Reading a binder's grip on L-serine ammonia-lyase, one mutation at a time

The target is L-serine ammonia-lyase from Lactobacillales, perhaps a single domain of it: MTNRYKSVFDIIGPVMVGPSSSHTAGAVAIGRAGNKLFGGVPRKVTVHYYGSFAQTHRGHGTDYAIAAGILGFDTDDLRVPNAPEIAKKRGIDIRFVEEDGPSPIDHPNTAILDMSSGTKKAQISGCSIGGGSIEIRHLVIHDRI
The binder is a 63-residue miniprotein, and it starts as: QEPRYGFIAKIEKRSPDNYRATLYAYPPDSLDEDDAVKIASATVKSLDEALDKLVKFLEEAKQ

Where does the binder sit? On the target, it covers one face of a helix, with Ala29, Arg32, Ala33, Lys36 and Leu37, and a strand running from Ser133 to Val140, with Ile129 close by. The helix offers positive charge at Arg32 and Lys36; the strand offers an open backbone edge, an acid at Glu135 and a base at Arg137. The binder lays its first strand along the target's strand and its first helix against the target's helix. In the starting design, Asp48 and Asp52 on that helix form salt bridges with Arg32 and Lys36, while Leu47 and Leu51 pack between them.

All the structures here are modelled, and every verdict on binding comes from a computed score of the interface, not from an experiment. Each mutant is compared with the parent, the best design so far, and replaces it only if predicted to be stronger.

I hope you don't mind my asking, but does Lys10Gln, in the middle of the binder's first strand, reduce how well it holds the target? Yes, the predicted hold is reduced. Lys10 packs on the target's Ile129 and Glu135; Gln10 hydrogen-bonds to Glu135 but loses Ile129. Probably the missing positive charge beside an acid matters more than the new hydrogen bond.

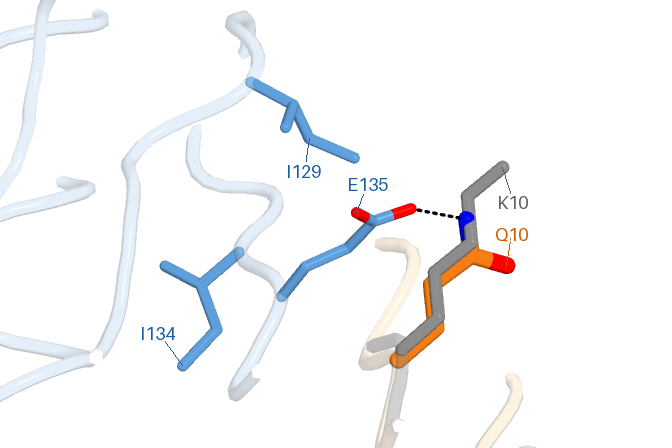
Lys10Gln, with the old side chain in gray, the new one in orange and the target's Ile129, Ile134 and Glu135 in blue. Only one of the repeated predictions is pictured each time, with dashes for its possible hydrogen bonds; only those that persist from model to model count as bonds in the text.

Does the mutant Lys10Met + Glu12His + Leu47Gln + Leu51Glu bind more tightly than the parent? No; binding is predicted to be far weaker, and the model no longer places the binder reliably. So there are no new contacts to read. In the parent, Leu47 and Leu51 pack on the target's helix around Arg32. Swapping two greasy side chains for polar ones plausibly costs that packing, but four mutations came together and none can be singled out.

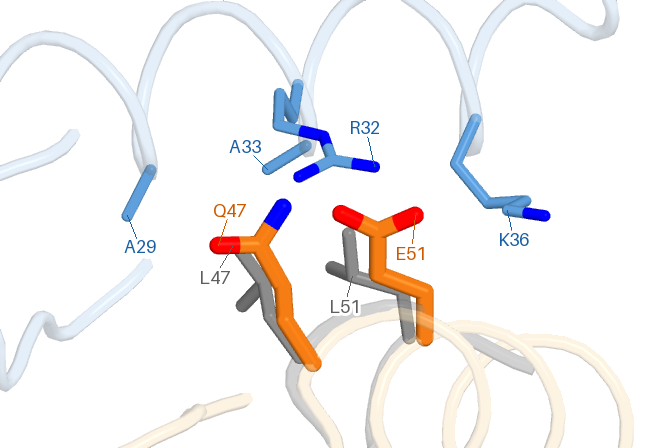
Leu47Gln and Leu51Glu laid onto the parent's pose, near the target's Ala29, Arg32, Ala33 and Lys36.

How does Tyr5Asp, in the loop before the first strand, alter the way the binder recognises the target? Recognition is predicted to improve, and this mutant becomes the parent. Yet neither Tyr5 nor Asp5 has a steady contact with the target, so the contacts don't tell us why.

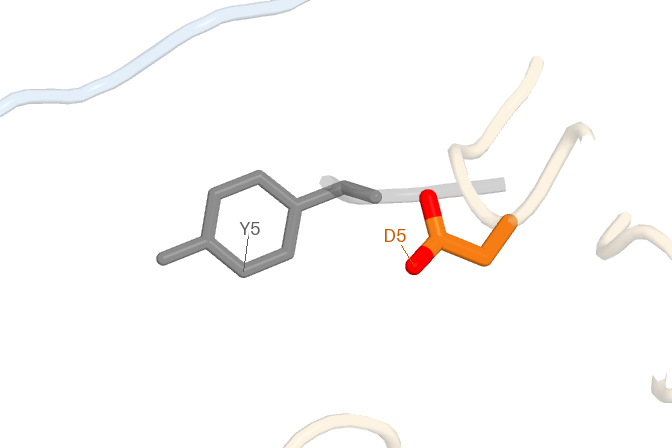
Tyr5Asp, with the old binder laid onto the new pose; no target residue lies close enough to be drawn.

Does Pro3Asn + Ile8Met + Ala25Lys confer improved recognition? Yes, by prediction it does, and the parent changes again. On the first strand, Ile8 only grazes the target's Ile136 and Arg137, whereas Met8 packs on Arg137. Asn3 brushes Val140, and Lys25 reaches nothing. Elsewhere, the binder's Tyr26 side chain now hydrogen-bonds to the backbone of Arg137, and Glu33 forms a salt bridge with it. More contact around Arg137 may explain the gain, though the three mutations can't be separated.

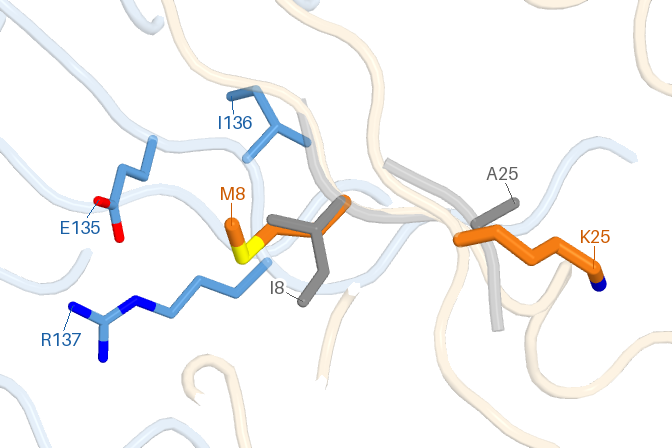
Ile8Met and Ala25Lys, with the target's Glu135, Ile136 and Arg137.

Judge the mutant Arg4Glu + Glu12Asn + Asp52Glu: does binding to the target drop? Yes, it is expected to drop. In the loop, Arg4 packs on the target's His138, but Glu4 finds no steady partner, and the neighbouring backbone hydrogen bond from Asp5 to Leu139 disappears. Asn12 still makes only light contact, and Glu52 keeps the salt bridge with Lys36. The likeliest reason is the loosened loop, without proof that Arg4Glu alone is to blame.

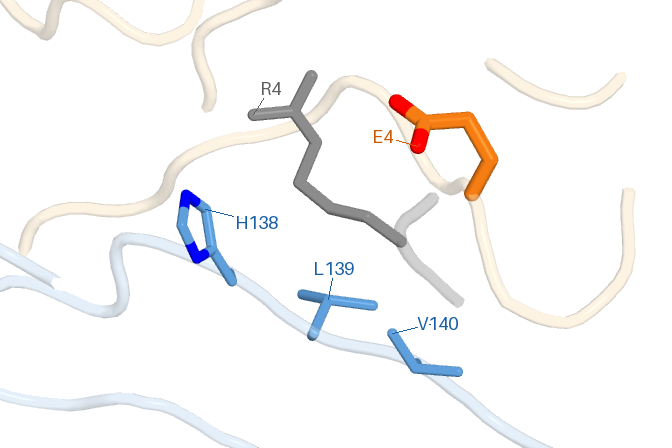
Arg4Glu, near the target's His138, Leu139 and Val140.

Is the mutant Asn3Gly + Val55Ala a weaker or stronger partner for the target? Much weaker, the prediction says. Gly3 has no side chain but still brushes Leu139 and Val140, and on the helix Ala55 still packs on Lys36, as Val55 does. What goes missing is the salt bridge between the binder's Asp48 and Lys36. That may contribute, but it seems a small change for so large a fall.

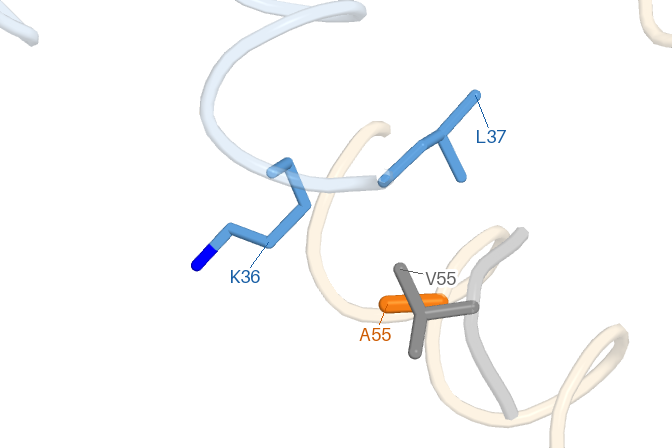
Val55Ala, beside the target's Lys36 and Leu37.

Does Arg4Pro + Pro28Asp, one mutation in each of two loops, reduce the binder's hold? No, the predicted hold becomes firmer, and we have a new parent. Arg4 packs on His138; Pro4 packs on Val140 instead. Asn3 now packs on His138, and its side chain hydrogen-bonds to the backbone of Leu139. Asp5 gives up its contacts with Leu139, and Asp28 touches nothing. Perhaps the smaller, uncharged Pro4 suits Val140 and leaves His138 to Asn3.

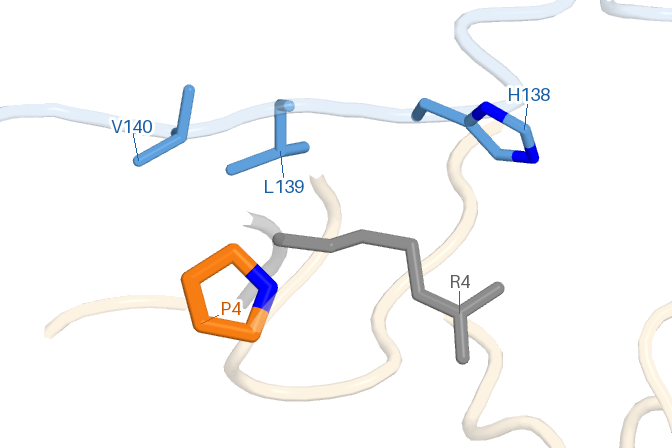
Arg4Pro, near the target's His138, Leu139 and Val140.

With Phe7Tyr + Lys10Arg + Arg14Leu + Glu33Pro, does the binder bind more tightly than the parent? Yes, it is predicted to, so this mutant takes over as parent. Arg10 keeps everything Lys10 has: packing on Ile129 and Glu135, and the salt bridge with Glu135. Pro33 still packs on Arg137 but loses Glu33's salt bridge to it. Tyr7 makes light contact, much as Phe7 does, and position 14 reaches nothing. The contacts don't account for the gain.

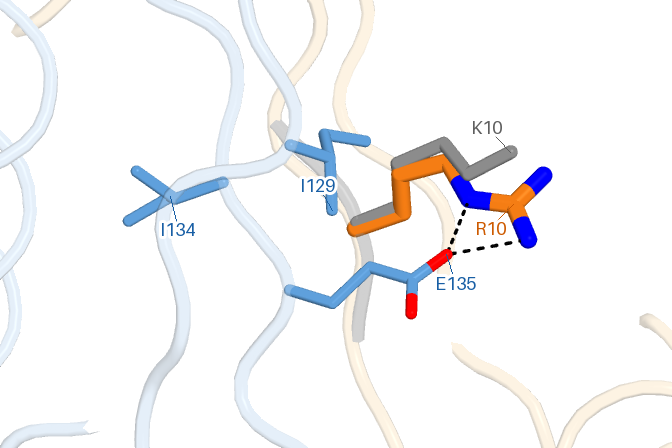
Lys10Arg, with the target's Ile129, Ile134 and Glu135.

How does Glu2Gln + Pro4Glu + Glu12Arg alter recognition of the target? It worsens, according to the model. Pro4 packs on Val140, while Glu4 merely brushes Leu139 and Val140. Asn3 loses its hydrogen bond to the backbone of Leu139, and Ile11 its packing on Ile134. Gln2 and Arg12 make only light contacts, as the old residues do. One plausible reason is that a charged side chain is a poor match for greasy Val140.

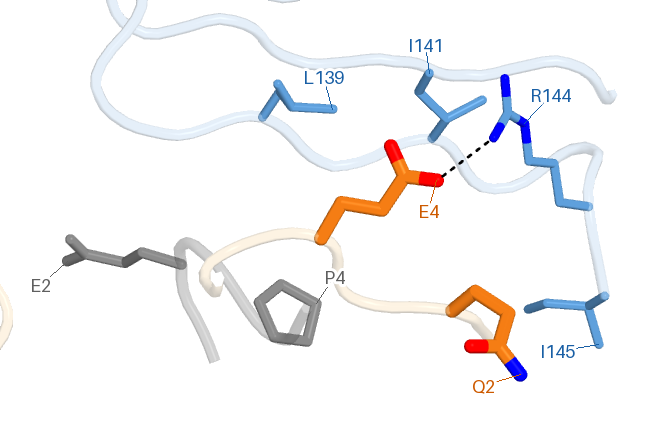
Pro4Glu and Glu2Gln, with the old binder laid onto the new pose and the target's Leu139, Ile141, Arg144 and Ile145 shown.

Does Glu12Arg + Leu51Asn + Lys62Ala confer improved recognition? No, recognition is predicted to worsen. Leu51 on the helix packs on Arg32, Ala33 and Lys36; the smaller, polar Asn51 keeps only Lys36. Asn3 also loses His138 and its hydrogen bond to Leu139. Arg12 touches lightly and position 62 not at all. The lost helix packing is a reasonable suspect, though not an isolated one.

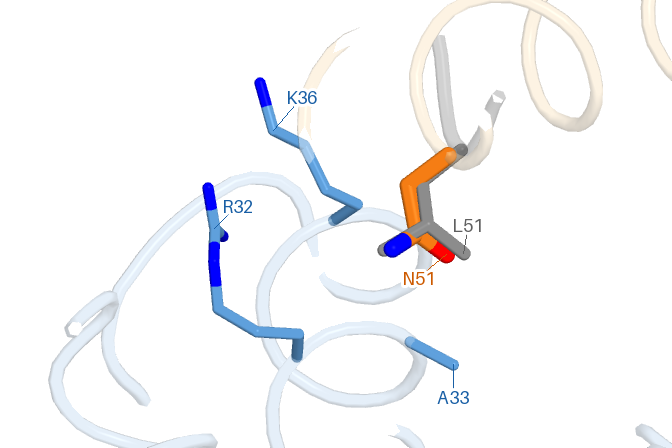
Leu51Asn, against the target's Arg32, Ala33 and Lys36.

Judge Arg10His + Pro33Phe + Asp48Ile: does binding drop? Yes, and the predicted drop is large. His10 hydrogen-bonds to Glu135 but loses both the salt bridge and Ile129. Ile48 can't replace Asp48's salt bridges with Arg32 and Lys36, and packs on Asp74 instead. Phe33 still packs on Arg137 and adds Ile105. Losing charge pairs at both ends of the interface probably hurts most.

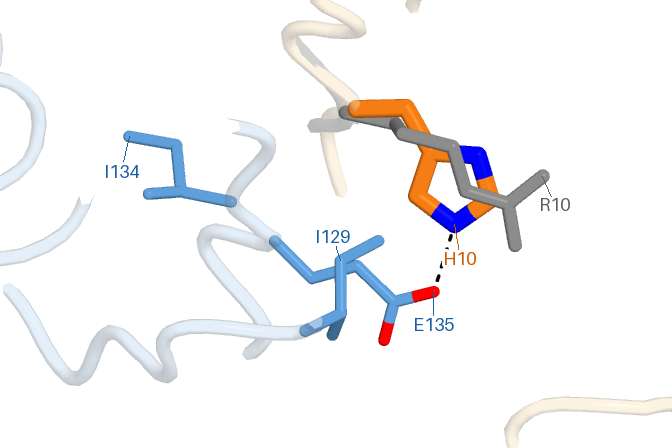
Arg10His, near the target's Ile129, Ile134 and Glu135.

Is Ala9Glu + Leu47Phe + Leu51Ile + Leu54Glu a weaker or stronger partner? Weaker, by prediction. Glu9 keeps the backbone hydrogen bonding with Ile136, and Phe47 still packs on Ala29 and Arg32. But Ile51 loses Ala33, Glu54 loses a light touch on Leu37, and Asp48 loses its salt bridge with Lys36 and sits near the like-charged Asp74. The helix seems to fit less well, whichever mutation is responsible.

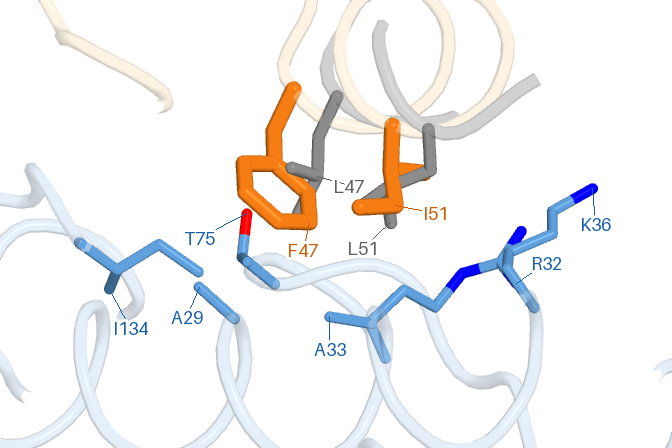
Leu51Ile and Leu47Phe, among the target's Ala29, Arg32, Ala33, Lys36, Thr75 and Ile134.

Does Glu2Pro + Lys13Val + Val55Ala + Lys62Arg reduce the binder's hold? No, the hold is predicted to be about the same, and the parent stays. Pro2 packs on His138, and Val13 packs on Gly132 while its backbone still hydrogen-bonds to Ser133. Ala55 keeps Lys36, though Asp48 loses its salt bridge there. Small gains may be offsetting that loss.

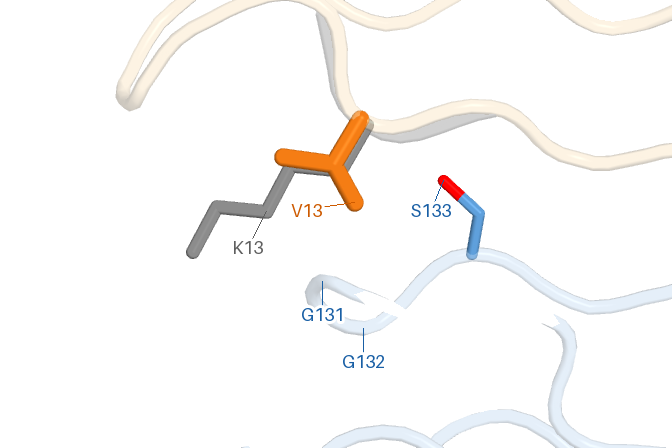
Lys13Val, beside the target's Gly131, Gly132 and Ser133.

Does Pro4Tyr + Tyr7Gln + Asp48Leu + Asp52Glu bind more tightly than the parent? No; weaker binding is predicted. Tyr4 gains backbone hydrogen bonding with Leu139, but Asn3 loses His138 and Leu139, and Tyr26 its hydrogen bond to Arg137. On the helix, Leu48 only grazes Arg32 and Lys36, and Glu52 packs on Lys36 without a salt bridge. The lost charge pairing is the likeliest cost.

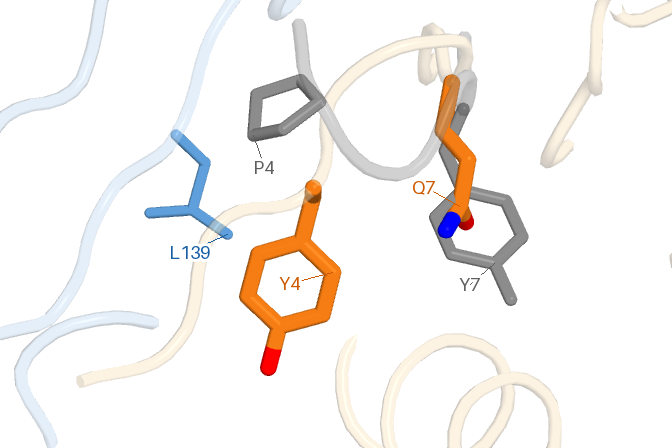
Pro4Tyr and Tyr7Gln, with the old binder laid onto the new pose and the target's Leu139 shown.

How does Glu2Tyr + Val55Gly alter recognition? It is expected to worsen. Gly55 has no side chain to pack on Lys36, as Val55 does. Tyr2 touches only Val140, and Asn3 loses its hydrogen bond to Leu139. Lost bulk at position 55 may well contribute.

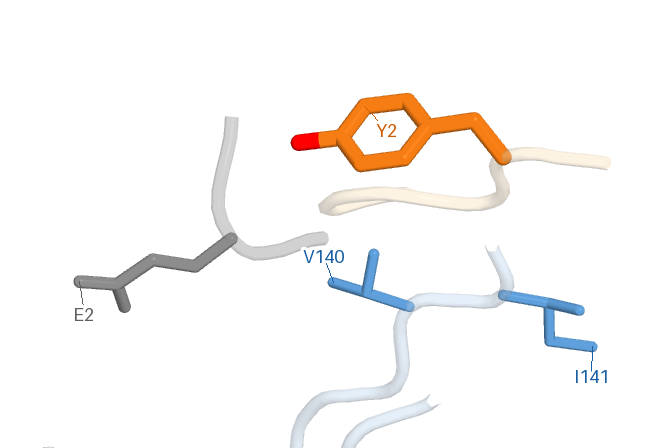
Glu2Tyr, with the old binder laid onto the new pose and the target's Val140 and Ile141 shown.

Does Pro33Ala alone confer improved recognition? No; predicted recognition is essentially unaffected. Ala33 packs on Arg137 just as Pro33 does, so a small side chain of either kind seems to suffice.

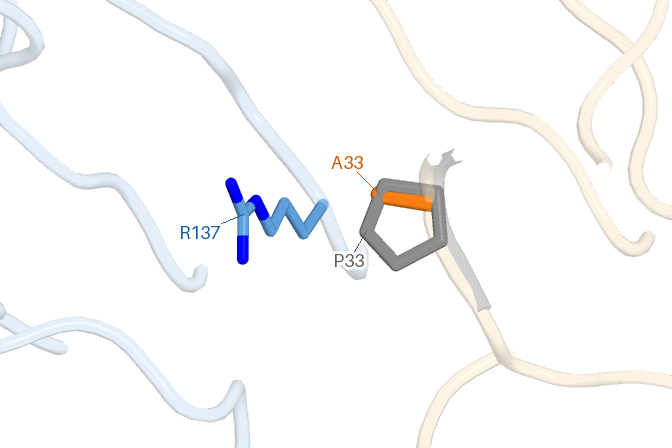
Pro33Ala, beside the target's Arg137.

Judge Tyr7Ile + Tyr26Phe + Lys62Met: does binding drop? Yes, steeply, in the model's view. Phe26 lacks the hydroxyl of Tyr26, and the hydrogen bond to the backbone of Arg137 is gone. Pro33 also loses its packing there, while Ile7 keeps a light touch and Met62 makes none. The missing hydroxyl is a fair suspect, but Tyr7Ile may share the blame.

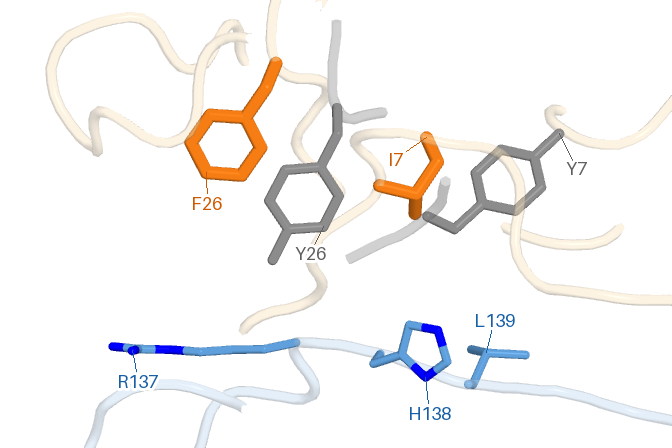
Tyr7Ile and Tyr26Phe, near the target's Arg137, His138 and Leu139.

Is Arg10Gln, on its own, a weaker or stronger partner? Weaker, it is predicted. Gln10 still packs on Ile129 and Glu135, but a hydrogen bond replaces the salt bridge. With so little else changed, the lost charge is the natural explanation, and it fits the earlier Lys10Gln too.

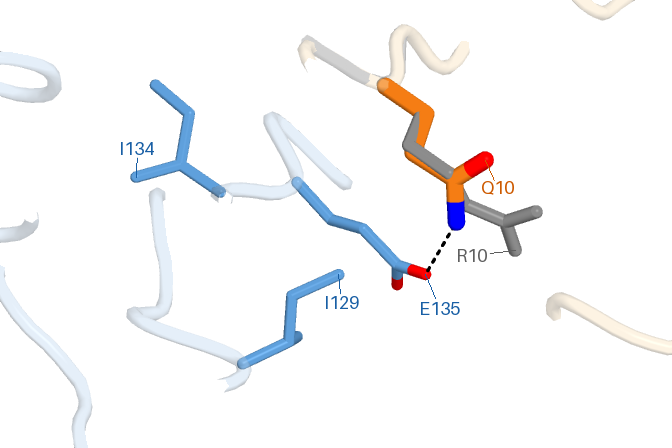
Arg10Gln, with the target's Ile129, Ile134 and Glu135.

Does Ala9Gly + Leu51Gln reduce the binder's hold? Yes, the hold is predicted to be reduced. Gln51 keeps Leu51's packing and even adds a hydrogen bond to the backbone of Ala29, while Gly9 keeps its backbone hydrogen bonding. However, Leu47 loses Arg32, and Asp48 comes close to Asp74, an acid like itself. A polar side chain may simply suit this packed spot less well.

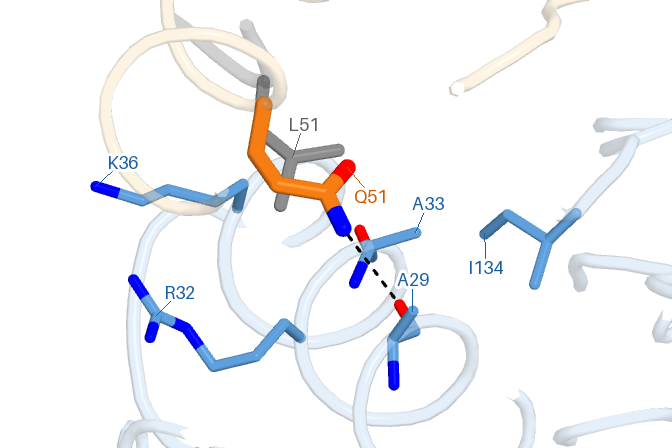
Leu51Gln, among the target's Ala29, Arg32, Ala33, Lys36 and Ile134.

So which design stands at the end? The parent that arose with Phe7Tyr + Lys10Arg + Arg14Leu + Glu33Pro, predicted to bind far better than the start: QENPDGYMARIEKLSPDNYRATLYKYPDDSLDPDDAVKIASATVKSLDEALDKLVKFLEEAKQ

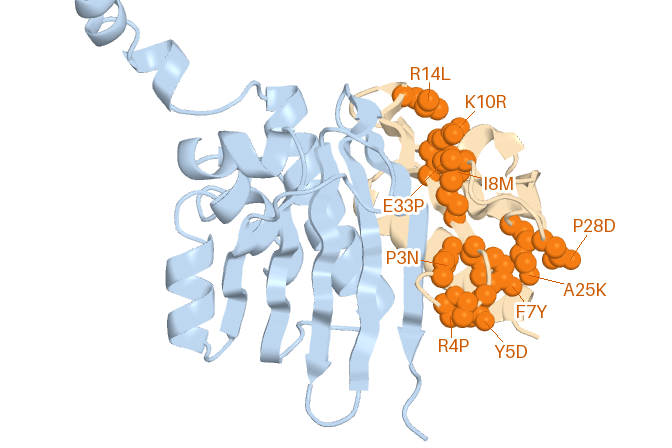
The whole complex, with the target in pale blue, the binder in pale orange and the side chains that differ from the start as orange spheres.

What, then, does this target want from a binder, as far as the predictions can say? At position 10, facing Glu135, they favor a positive charge: glutamine is weaker than either lysine or arginine, each time as a single mutation. On the helix, they favor leucine at 51, since glutamate, asparagine, isoleucine and glutamine all appear in weaker mutants, though never alone. Leucine at 47 looks sound on similar but thinner evidence.

Acids at 48 and 52 suit Arg32 and Lys36. Greasy replacements at 48 appear only in weaker mutants, and so does the longer glutamate at 52, always in company. At 55, some bulk seems useful against Lys36: alanine appears once in a much weaker mutant and once in an equal one, glycine in a weaker one.

In the loops, the best design has Asn3 reaching His138 and the backbone of Leu139, Pro4 against Val140, and Tyr26 holding the backbone of Arg137. Glutamate at 4 and phenylalanine at 26 are best avoided, with the caution that neither was tried alone. Position 33 needs only something small, proline or alanine. Asp5 helps for reasons the contacts don't show. Above all, the predictions warn against giving up charge pairs with Glu135, Arg32 and Lys36, or putting polar side chains where leucine packs on the helix.